A nanobody against a PadR family regulator from Ignisphaera aggregans

A protein surface that mixes oily side chains with charges of both signs poses an awkward problem for a binder. Nonpolar groups gain from being covered, whereas polar groups give up water when covered and need a partner in return. The site considered here, spread over helices, strands and loops of a PadR family transcriptional regulator from Ignisphaera aggregans, was such a surface, and the binder was a nanobody. All structures and effects described here were predicted, and none rests on a binding measurement.

Target sequence: MSSSKALRRLLRKLTVEILWIYVVRVLMSFGPMRAYEIKKKISEVFELRVPTITVYTVIYRLCNEGLLESVRIGAEVMYRVTDKGVEEFAKALEFLDKTISKLKQ

Starting nanobody: EVQLQASGGGLVQAGGSLRLSCAASGRTKLLAVMAWFRQAPGKEREFVTAISRSDGITSYTDSVKGRFTISRDNAKNTVYLEMNSLKPEDTAVYYCATGYNRDPDTYSREEAYRYWGQGTQVTVSS

The predicted pose of the binder on its target:
């Protein structure tokens, strides 16, 4: 047994349960993409293996919340981050940074 | 919201030089790249050059290599384009652009850029 249940729960909570942060990050970094490409980039950049249906579910939820939008680029329907999505991502990063700082003190 | 203000265009004879500038204002914290695109009459907008805000990595389209130089001043959120040895085919409206794209492979992709300036006309007479 290489890690405790508590640590495994933390790792799941900070990856799978907040997957939207990783979705927004890759779309910001690499430009608009199809949903499959988002999953591929998350795996490549963050080394996270996430089920396809989970990624698609998060994408649909983010579109419904107005953090992502679908756009037509050529013949393809792709996703991009809205201004609201960028702002929420920045707030999330600020919160995480402050939290980590407090935990270390 | 980010706003871009481009300036420095004008009329110049072939072989001449111009310097363009583009200042970013607003929520600039997460911006990763500044770029120049251009659009000649009757043509599609094309990539010219880009510079990373963090490490200064640059990219140039082949037709401007050795003649154009992009530089940055991060403290002023401003980029500059020094254009030397200008040719009539450089005549275009020049647009600055910025976004959150961190991968240099995206620097030439128009759709990767979120915010665009109004453009400045560069005319090179023969």
């Amino acid at each position: 047994m290489s890690s405790s249940k508590a640590l495994r729960r933390l790792l799941r909570k900070l990856t799978v349960e907040i997957l939207w942060i990783y979705v927004v990050r890759v779309l910001m970094s690499f430009g608009p993409m199809r949903a499959y490409e988002i999953k591929k980039k998350i795996s490549e950049v963050f080394e996270l293996r996430v089920p396809t249906i989970t990624v698609y579910t998060v994408i649909y939820r983010l579109c419904n919340e107005g953090l992502l939008e679908s756009v037509r680029i050529g013949a393809e329907v792709m996703y991009r981050v809205t201004d609201k999505g960028v702002e929420e991502f920045a707030k999330a990063l600020e919160f995480l940074d402050k939290t980590i700082s407090k935990l270390k003190q | 919201e980010v706003q871009l203000q481009a300036s420095g265009g004008g009329l110049v004879q072939a072989g001449g030089s111009l310097r363009l500038s583009c200042a970013a204002s607003g929520r600039t914290k997460l911006l990763a790249v500044m770029a120049w695109f251009r659009q000649a009459p009757g043509k599609e907008r094309e990539f010219v050059t880009a510079i990373s805000r963090s490490d200064g990595i640059t990219s140039y389209t082949d037709s401007v290599k050795g003649r154009f130089t992009i530089s940055r001043d991060n403290a002023k959120n401003t980029v500059y384009l020094e254009m030397n040895s200008l040719k009539p085919e450089d005549t275009a409206v020049y647009y600055c652009a910025t976004g959150y794209n961190r991968d240099p492979d995206t620097y030439s992709r128009e759709e990767a850029y979120r915010y665009w300036g109004q453009g400045t006309q560069v005319t090179v007479s023969s």

Residues are numbered sequentially along each chain, without an antibody numbering scheme. In the starting model, the nanobody's CDR3 loop lay across target residues R25, M28, S29 and F30 and reached I73, D83 and V86, while CDR1 met the target's E87 and A90. At each step, a script mutated the best design so far, called the reference, and the variant was compared with it. Mutated positions always belong to the nanobody.

The first step changed Y to L at position 100 in CDR3. The tyrosine had rested against the target's M28 and V86 and hydrogen-bonded to R25 through the backbone. The variant ranked worse and was set aside. It could not be placed on the target with confidence, so its contacts were unknown. A plausible inference is that a branched leucine could not replace a broad, flat ring on this nonpolar patch.

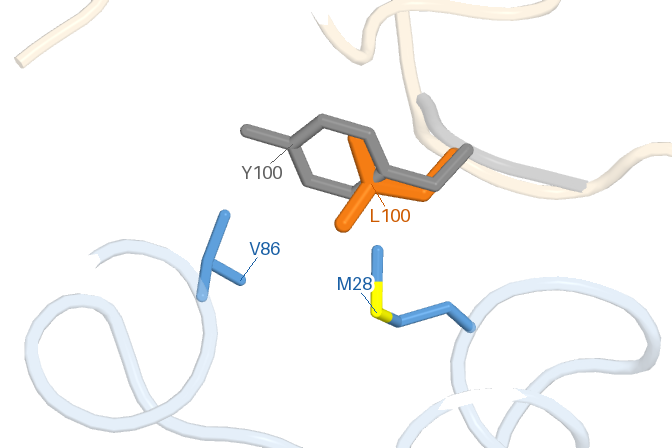
Y to L at position 100 beside target M28 and V86, with the old side chain gray, the new one orange and target residues blue, as in the other close-ups. The close-ups each come from a single predicted structure, whose polar contacts are dashed; the text goes by what most predictions agree on, which may be fewer bonds.

Next came A to S at position 112, where the CDR3 alanine only grazed the target's G31 and P32. The score was essentially unchanged, and the alanine stayed. Serine held no lasting contact, and nanobody R114 came away from target T82. The added hydroxyl apparently found no partner at this edge of the site.

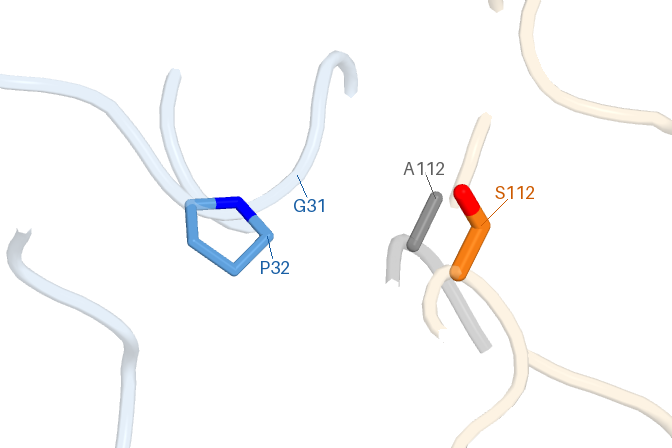
A to S at position 112, with target G31 and P32.

The third step reversed a charge in CDR3, changing D to R at position 103. The aspartate had lain against the target's F30. This design scored above the reference and replaced it. Arginine also lay against F30, while nanobody N101 settled onto target S29, R102 lost its backbone hydrogen bond to S29, and R114 left T82. The contacts did not clearly explain the gain, although arginine's long chain and flat cationic tip generally suit an aromatic neighbor better than a carboxylate does.

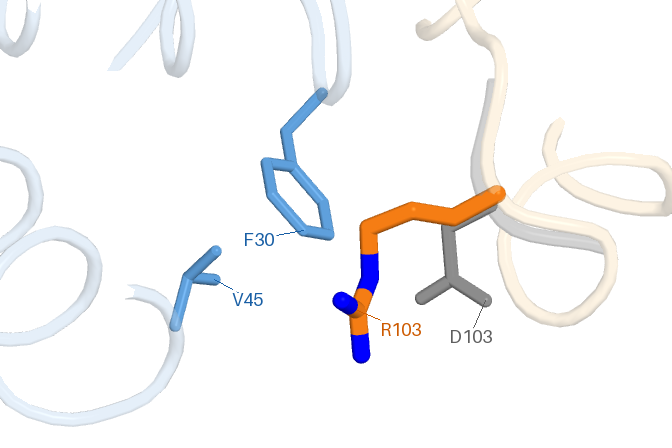
D to R at position 103, with target F30 and V45 and the old binder laid onto the new pose.

The fourth step changed R to H at position 109, a CDR3 residue that by then only brushed the target's F30. The two designs ranked alike, so the arginine was retained. Histidine had no persistent contact with the target, which suggested that little depended on this side chain.

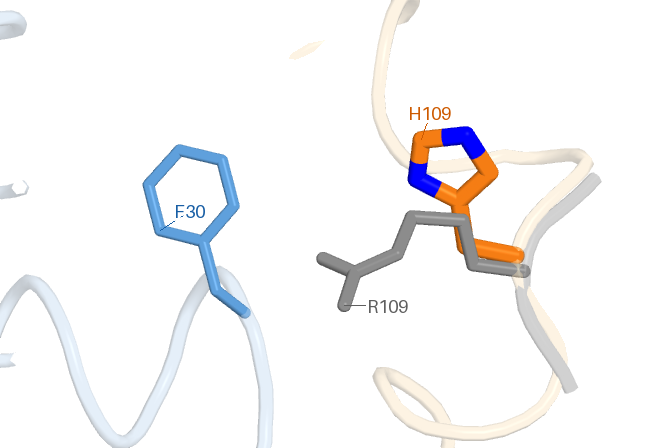
R to H at position 109, with target F30.

The fifth step changed Y to F at position 100, removing the hydroxyl from the ring that covered the target's M28 and V86. The variant scored level with the reference and was not adopted. Phenylalanine kept the same packing and the backbone hydrogen bond to R25. Together with the leucine result, this implied that the aromatic ring mattered and the hydroxyl was dispensable.

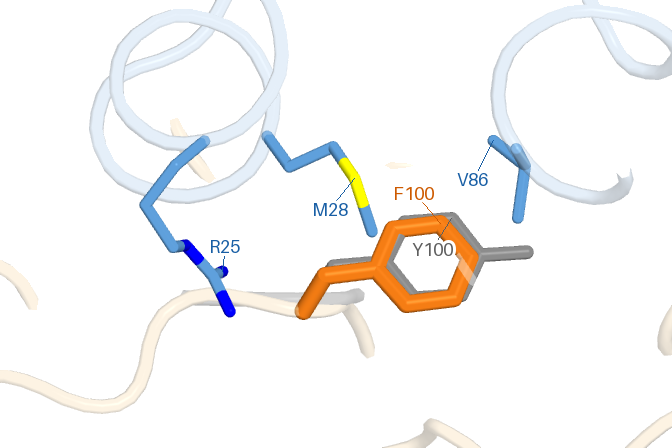
Y to F at position 100, with target R25, M28 and V86.

The sixth step changed R to D at position 102, where the CDR3 arginine sat near another positive charge, the target's R25. The mutant ranked better and became the reference. Aspartate formed a salt bridge with R25 and nestled against S29, hydrogen-bonding to it and restoring the link between their backbones. Exchanging repulsion for attraction was the likely benefit. It evidently outweighed the loss of nanobody Y100's hydrogen bond to R25, N101's packing against S29 and R114's hydrogen bond to the V81 backbone.

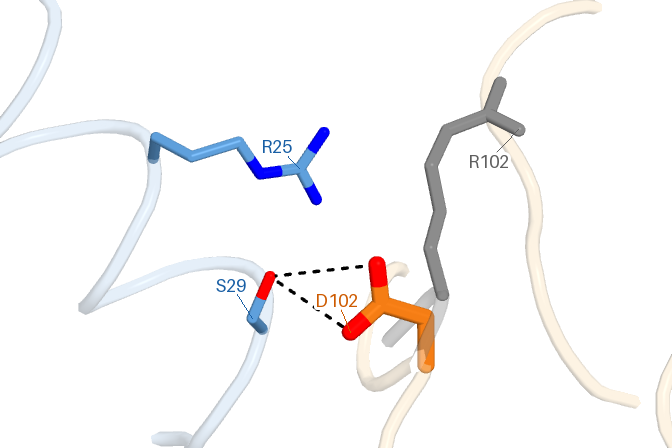
R to D at position 102, with target R25 and S29.

In CDR1, the seventh step changed R to G at position 27. The arginine had leaned on the target's E87 and formed a salt bridge with it. The result scored below the reference and was dropped. Glycine made no stable contact, and nanobody D102 no longer pressed against target S29, although the contacts given up in the preceding step returned. Losing the charge pair probably caused the decline, and glycine may also have loosened the loop.

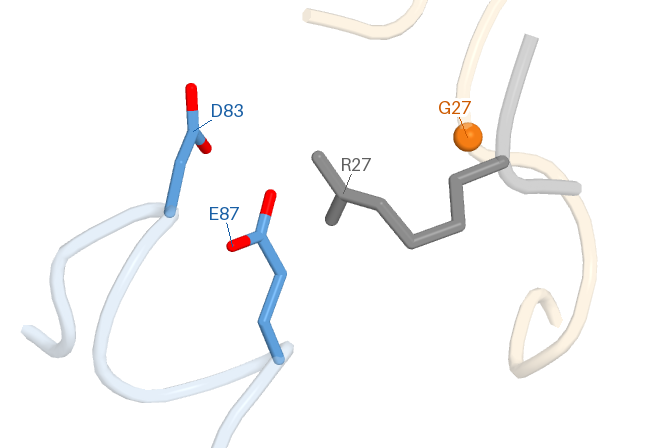
R to G at position 27, with target D83 and E87.

The eighth step changed N to D at position 101, a CDR3 residue whose backbone was hydrogen-bonded to that of the target's M28. Although the side chains are nearly identical in shape, the variant ranked far worse and was discarded. The backbone bond disappeared, and the new aspartate touched and hydrogen-bonded to target S29. Its neighbor D102 lost the salt bridge to R25, along with its packing and a hydrogen bond at S29. Gains elsewhere, including a salt bridge from nanobody K29 to target E94, did not compensate. Adjacent carboxylates may have repelled each other and shifted the loop.

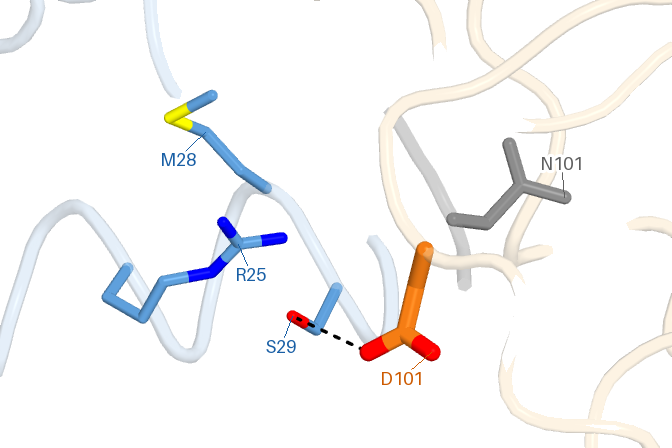
N to D at position 101, with target R25, M28 and S29.

The ninth step changed L to F at position 30, where the CDR1 leucine touched the target's F89 and A90. The ranking hardly moved, and leucine remained. The larger ring kept those contacts and also reached M28 and L93. Covering more surface thus brought no predicted advantage, perhaps because leucine already did enough there.

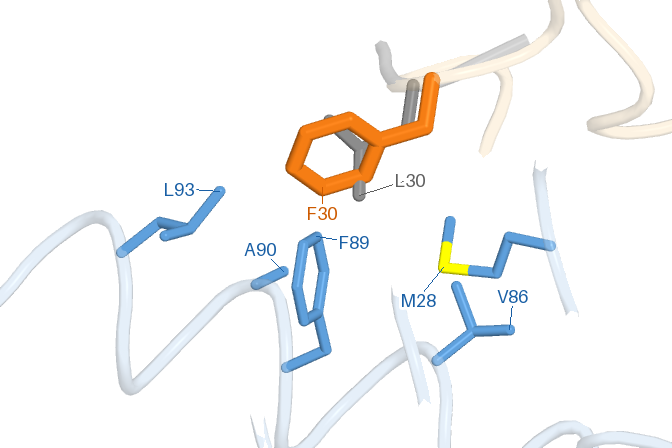
L to F at position 30, with target M28, V86, F89, A90 and L93.

The tenth step combined two CDR3 mutations, E to L at position 111 and R to M at position 114. The glutamate had rested on the target's I73, while the arginine formed a salt bridge with D83 but also lay near the positive R80. The double mutant scored above the reference, and both changes were carried forward. Leucine kept the I73 contact, methionine met V86, and nanobody Y115 drew against D83. Nonpolar side chains plausibly suited these nonpolar partners, and relief of the repulsion from R80 may have offset the lost salt bridge. Neither mutation was tested alone, so the credit could not be divided.

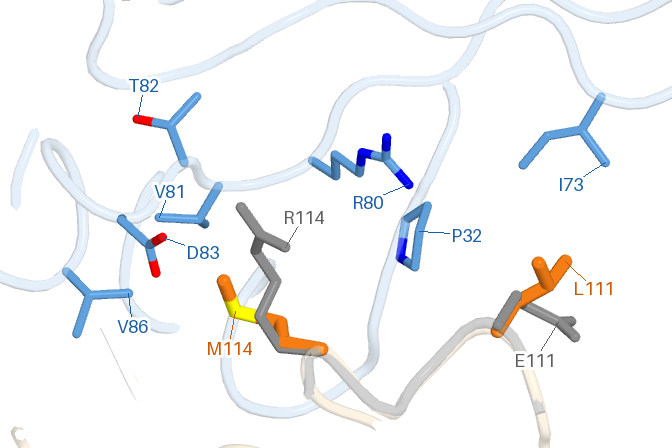
E to L at position 111 and R to M at position 114, with target P32, I73, R80, V81, T82, D83 and V86.

The eleventh step changed A to V at position 112, where alanine skimmed the target's F30, G31 and P32. The variant ranked about even, and the reference stood. Valine made firmer contact with F30 and G31, but nanobody D102 lost its salt bridge to R25 and its packing against S29. These effects may have canceled. As with serine, a modest change in this side chain made little net difference.

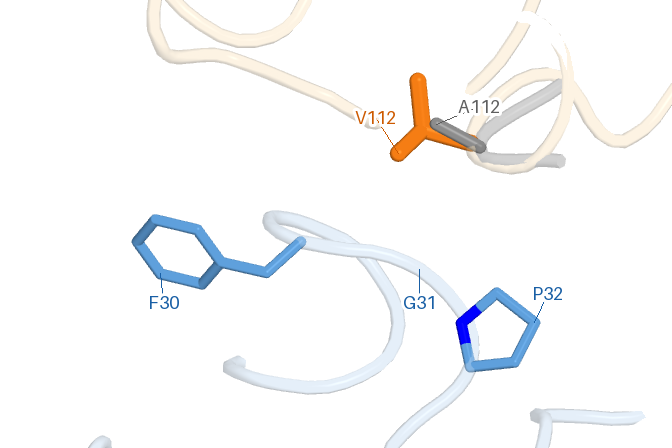
A to V at position 112, with target F30, G31 and P32.

The twelfth step paired L to F at position 30 with D to R at position 102. The leucine had touched the target's A90, and the aspartate had engaged R25 and S29. The design scored far below the reference and was not kept. Phenylalanine contacted A90 and L93, while arginine kept a backbone hydrogen bond with S29 but pressed against the positive R25. Because the same mutation at position 30 had been neutral alone, and aspartate had already outperformed arginine at 102, the charge reversal was the likelier cause.

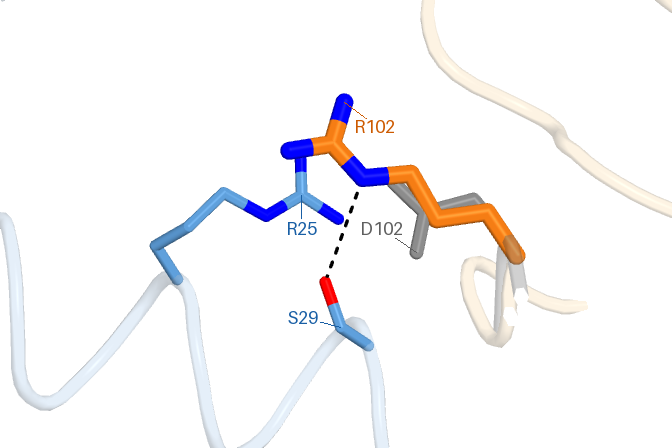
D to R at position 102, with target R25 and S29.

The thirteenth step changed L to I at position 31, a CDR1 residue without regular target contact. No real difference in score followed, and leucine stayed. Isoleucine likewise remained off the interface, which probably explained the tolerance, although nanobody R109 gained a hydrogen bond to the backbone of target P32.

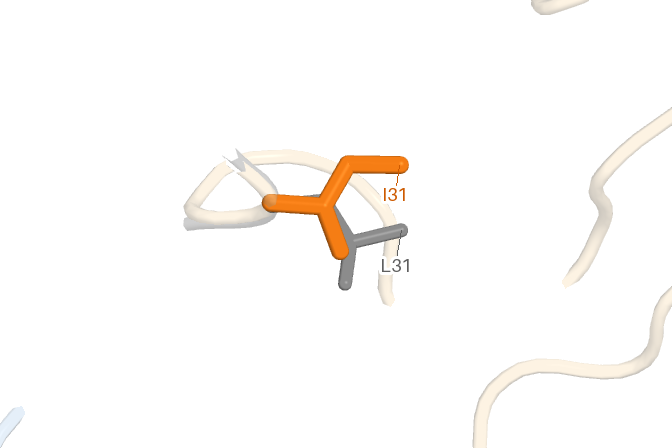
L to I at position 31, with no target residue near enough to draw.

The fourteenth step changed E to P at position 110, where the CDR3 glutamate had no settled partner on the target. The variant ranked alongside the reference without displacing it. Proline found no partner either, while the nanobody's E1 touched target D83 and approached the similarly charged E87. The loop seemed able to accept proline's rigidity here.

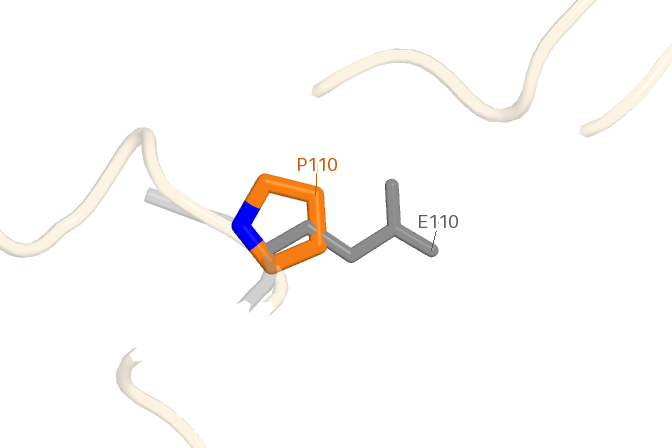
E to P at position 110, with no target residue near enough to draw.

The fifteenth step changed V to A at position 33 in CDR1, where valine did not consistently touch the target. The score held steady, and valine was kept. Alanine also stayed clear of the target, so the deleted methyl groups presumably contributed little to recognition.

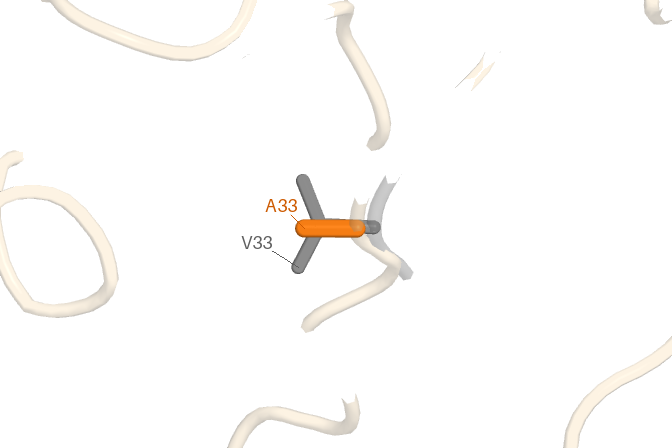
V to A at position 33, with no target residue near enough to draw.

The sixteenth step joined D to K at position 102 with L to P at position 111. The aspartate had paired with the target's R25 and S29, and the leucine had covered I73. This combination ranked far worse and was rejected. Lysine placed a positive charge near R25 and lost the S29 contacts, while proline left I73 and only grazed F30, G31 and P32. Nanobody N101 lost its backbone bond to M28, and Y115 its packing against D83, despite new contacts for N101 and M114. Repulsion would agree with the arginine results at position 102, but the proline could also have contributed by reshaping the loop.

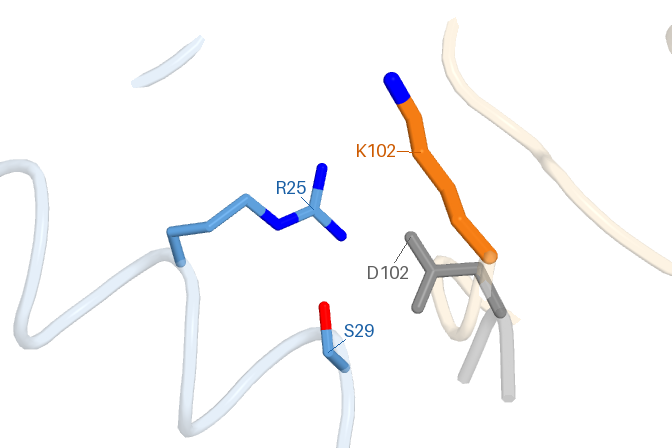
D to K at position 102, with target R25 and S29.

The best design overall was the one from the tenth step, carrying D102, R103, L111 and M114 in place of the starting residues. It ranked far better than the starting nanobody, and its interface was predicted with confidence.

Final nanobody: EVQLQASGGGLVQAGGSLRLSCAASGRTKLLAVMAWFRQAPGKEREFVTAISRSDGITSYTDSVKGRFTISRDNAKNTVYLEMNSLKPEDTAVYYCATGYNDRPDTYSRELAYMYWGQGTQVTVSS

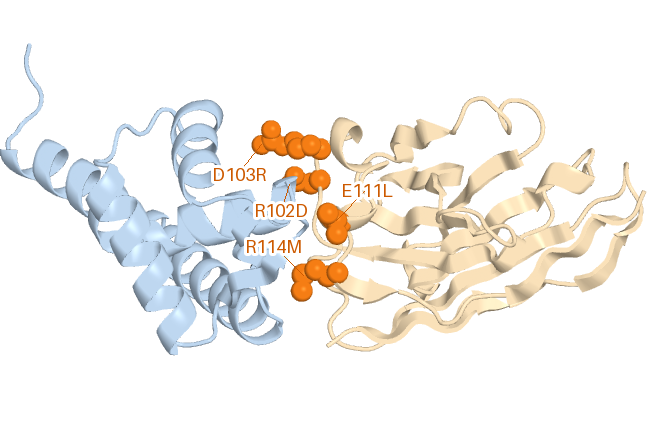
The final complex, with the target pale blue, the nanobody pale orange and the side chains that differ from the start shown as orange spheres.

Against this target, the predictions favored an interface carried mainly by CDR3. They preferred an aromatic ring at position 100 over the target's M28 and V86, neutral asparagine at 101 with its backbone bonded to M28, and aspartate at 102 facing R25 and S29. Arginine was preferred to aspartate at 103 beside F30, and leucine at 111 and methionine at 114 were favored as a pair against I73 and V86. In CDR1, the predictions supported arginine at 27 opposite E87 and accepted either leucine or phenylalanine at 30 over A90. The substitutions tried at 31, 33, 109, 110 and 112 made little difference. The predictions argued against leucine at 100, aspartate at 101 beside the one at 102, glycine at 27, and a positive charge at 102 confronting the target's R25.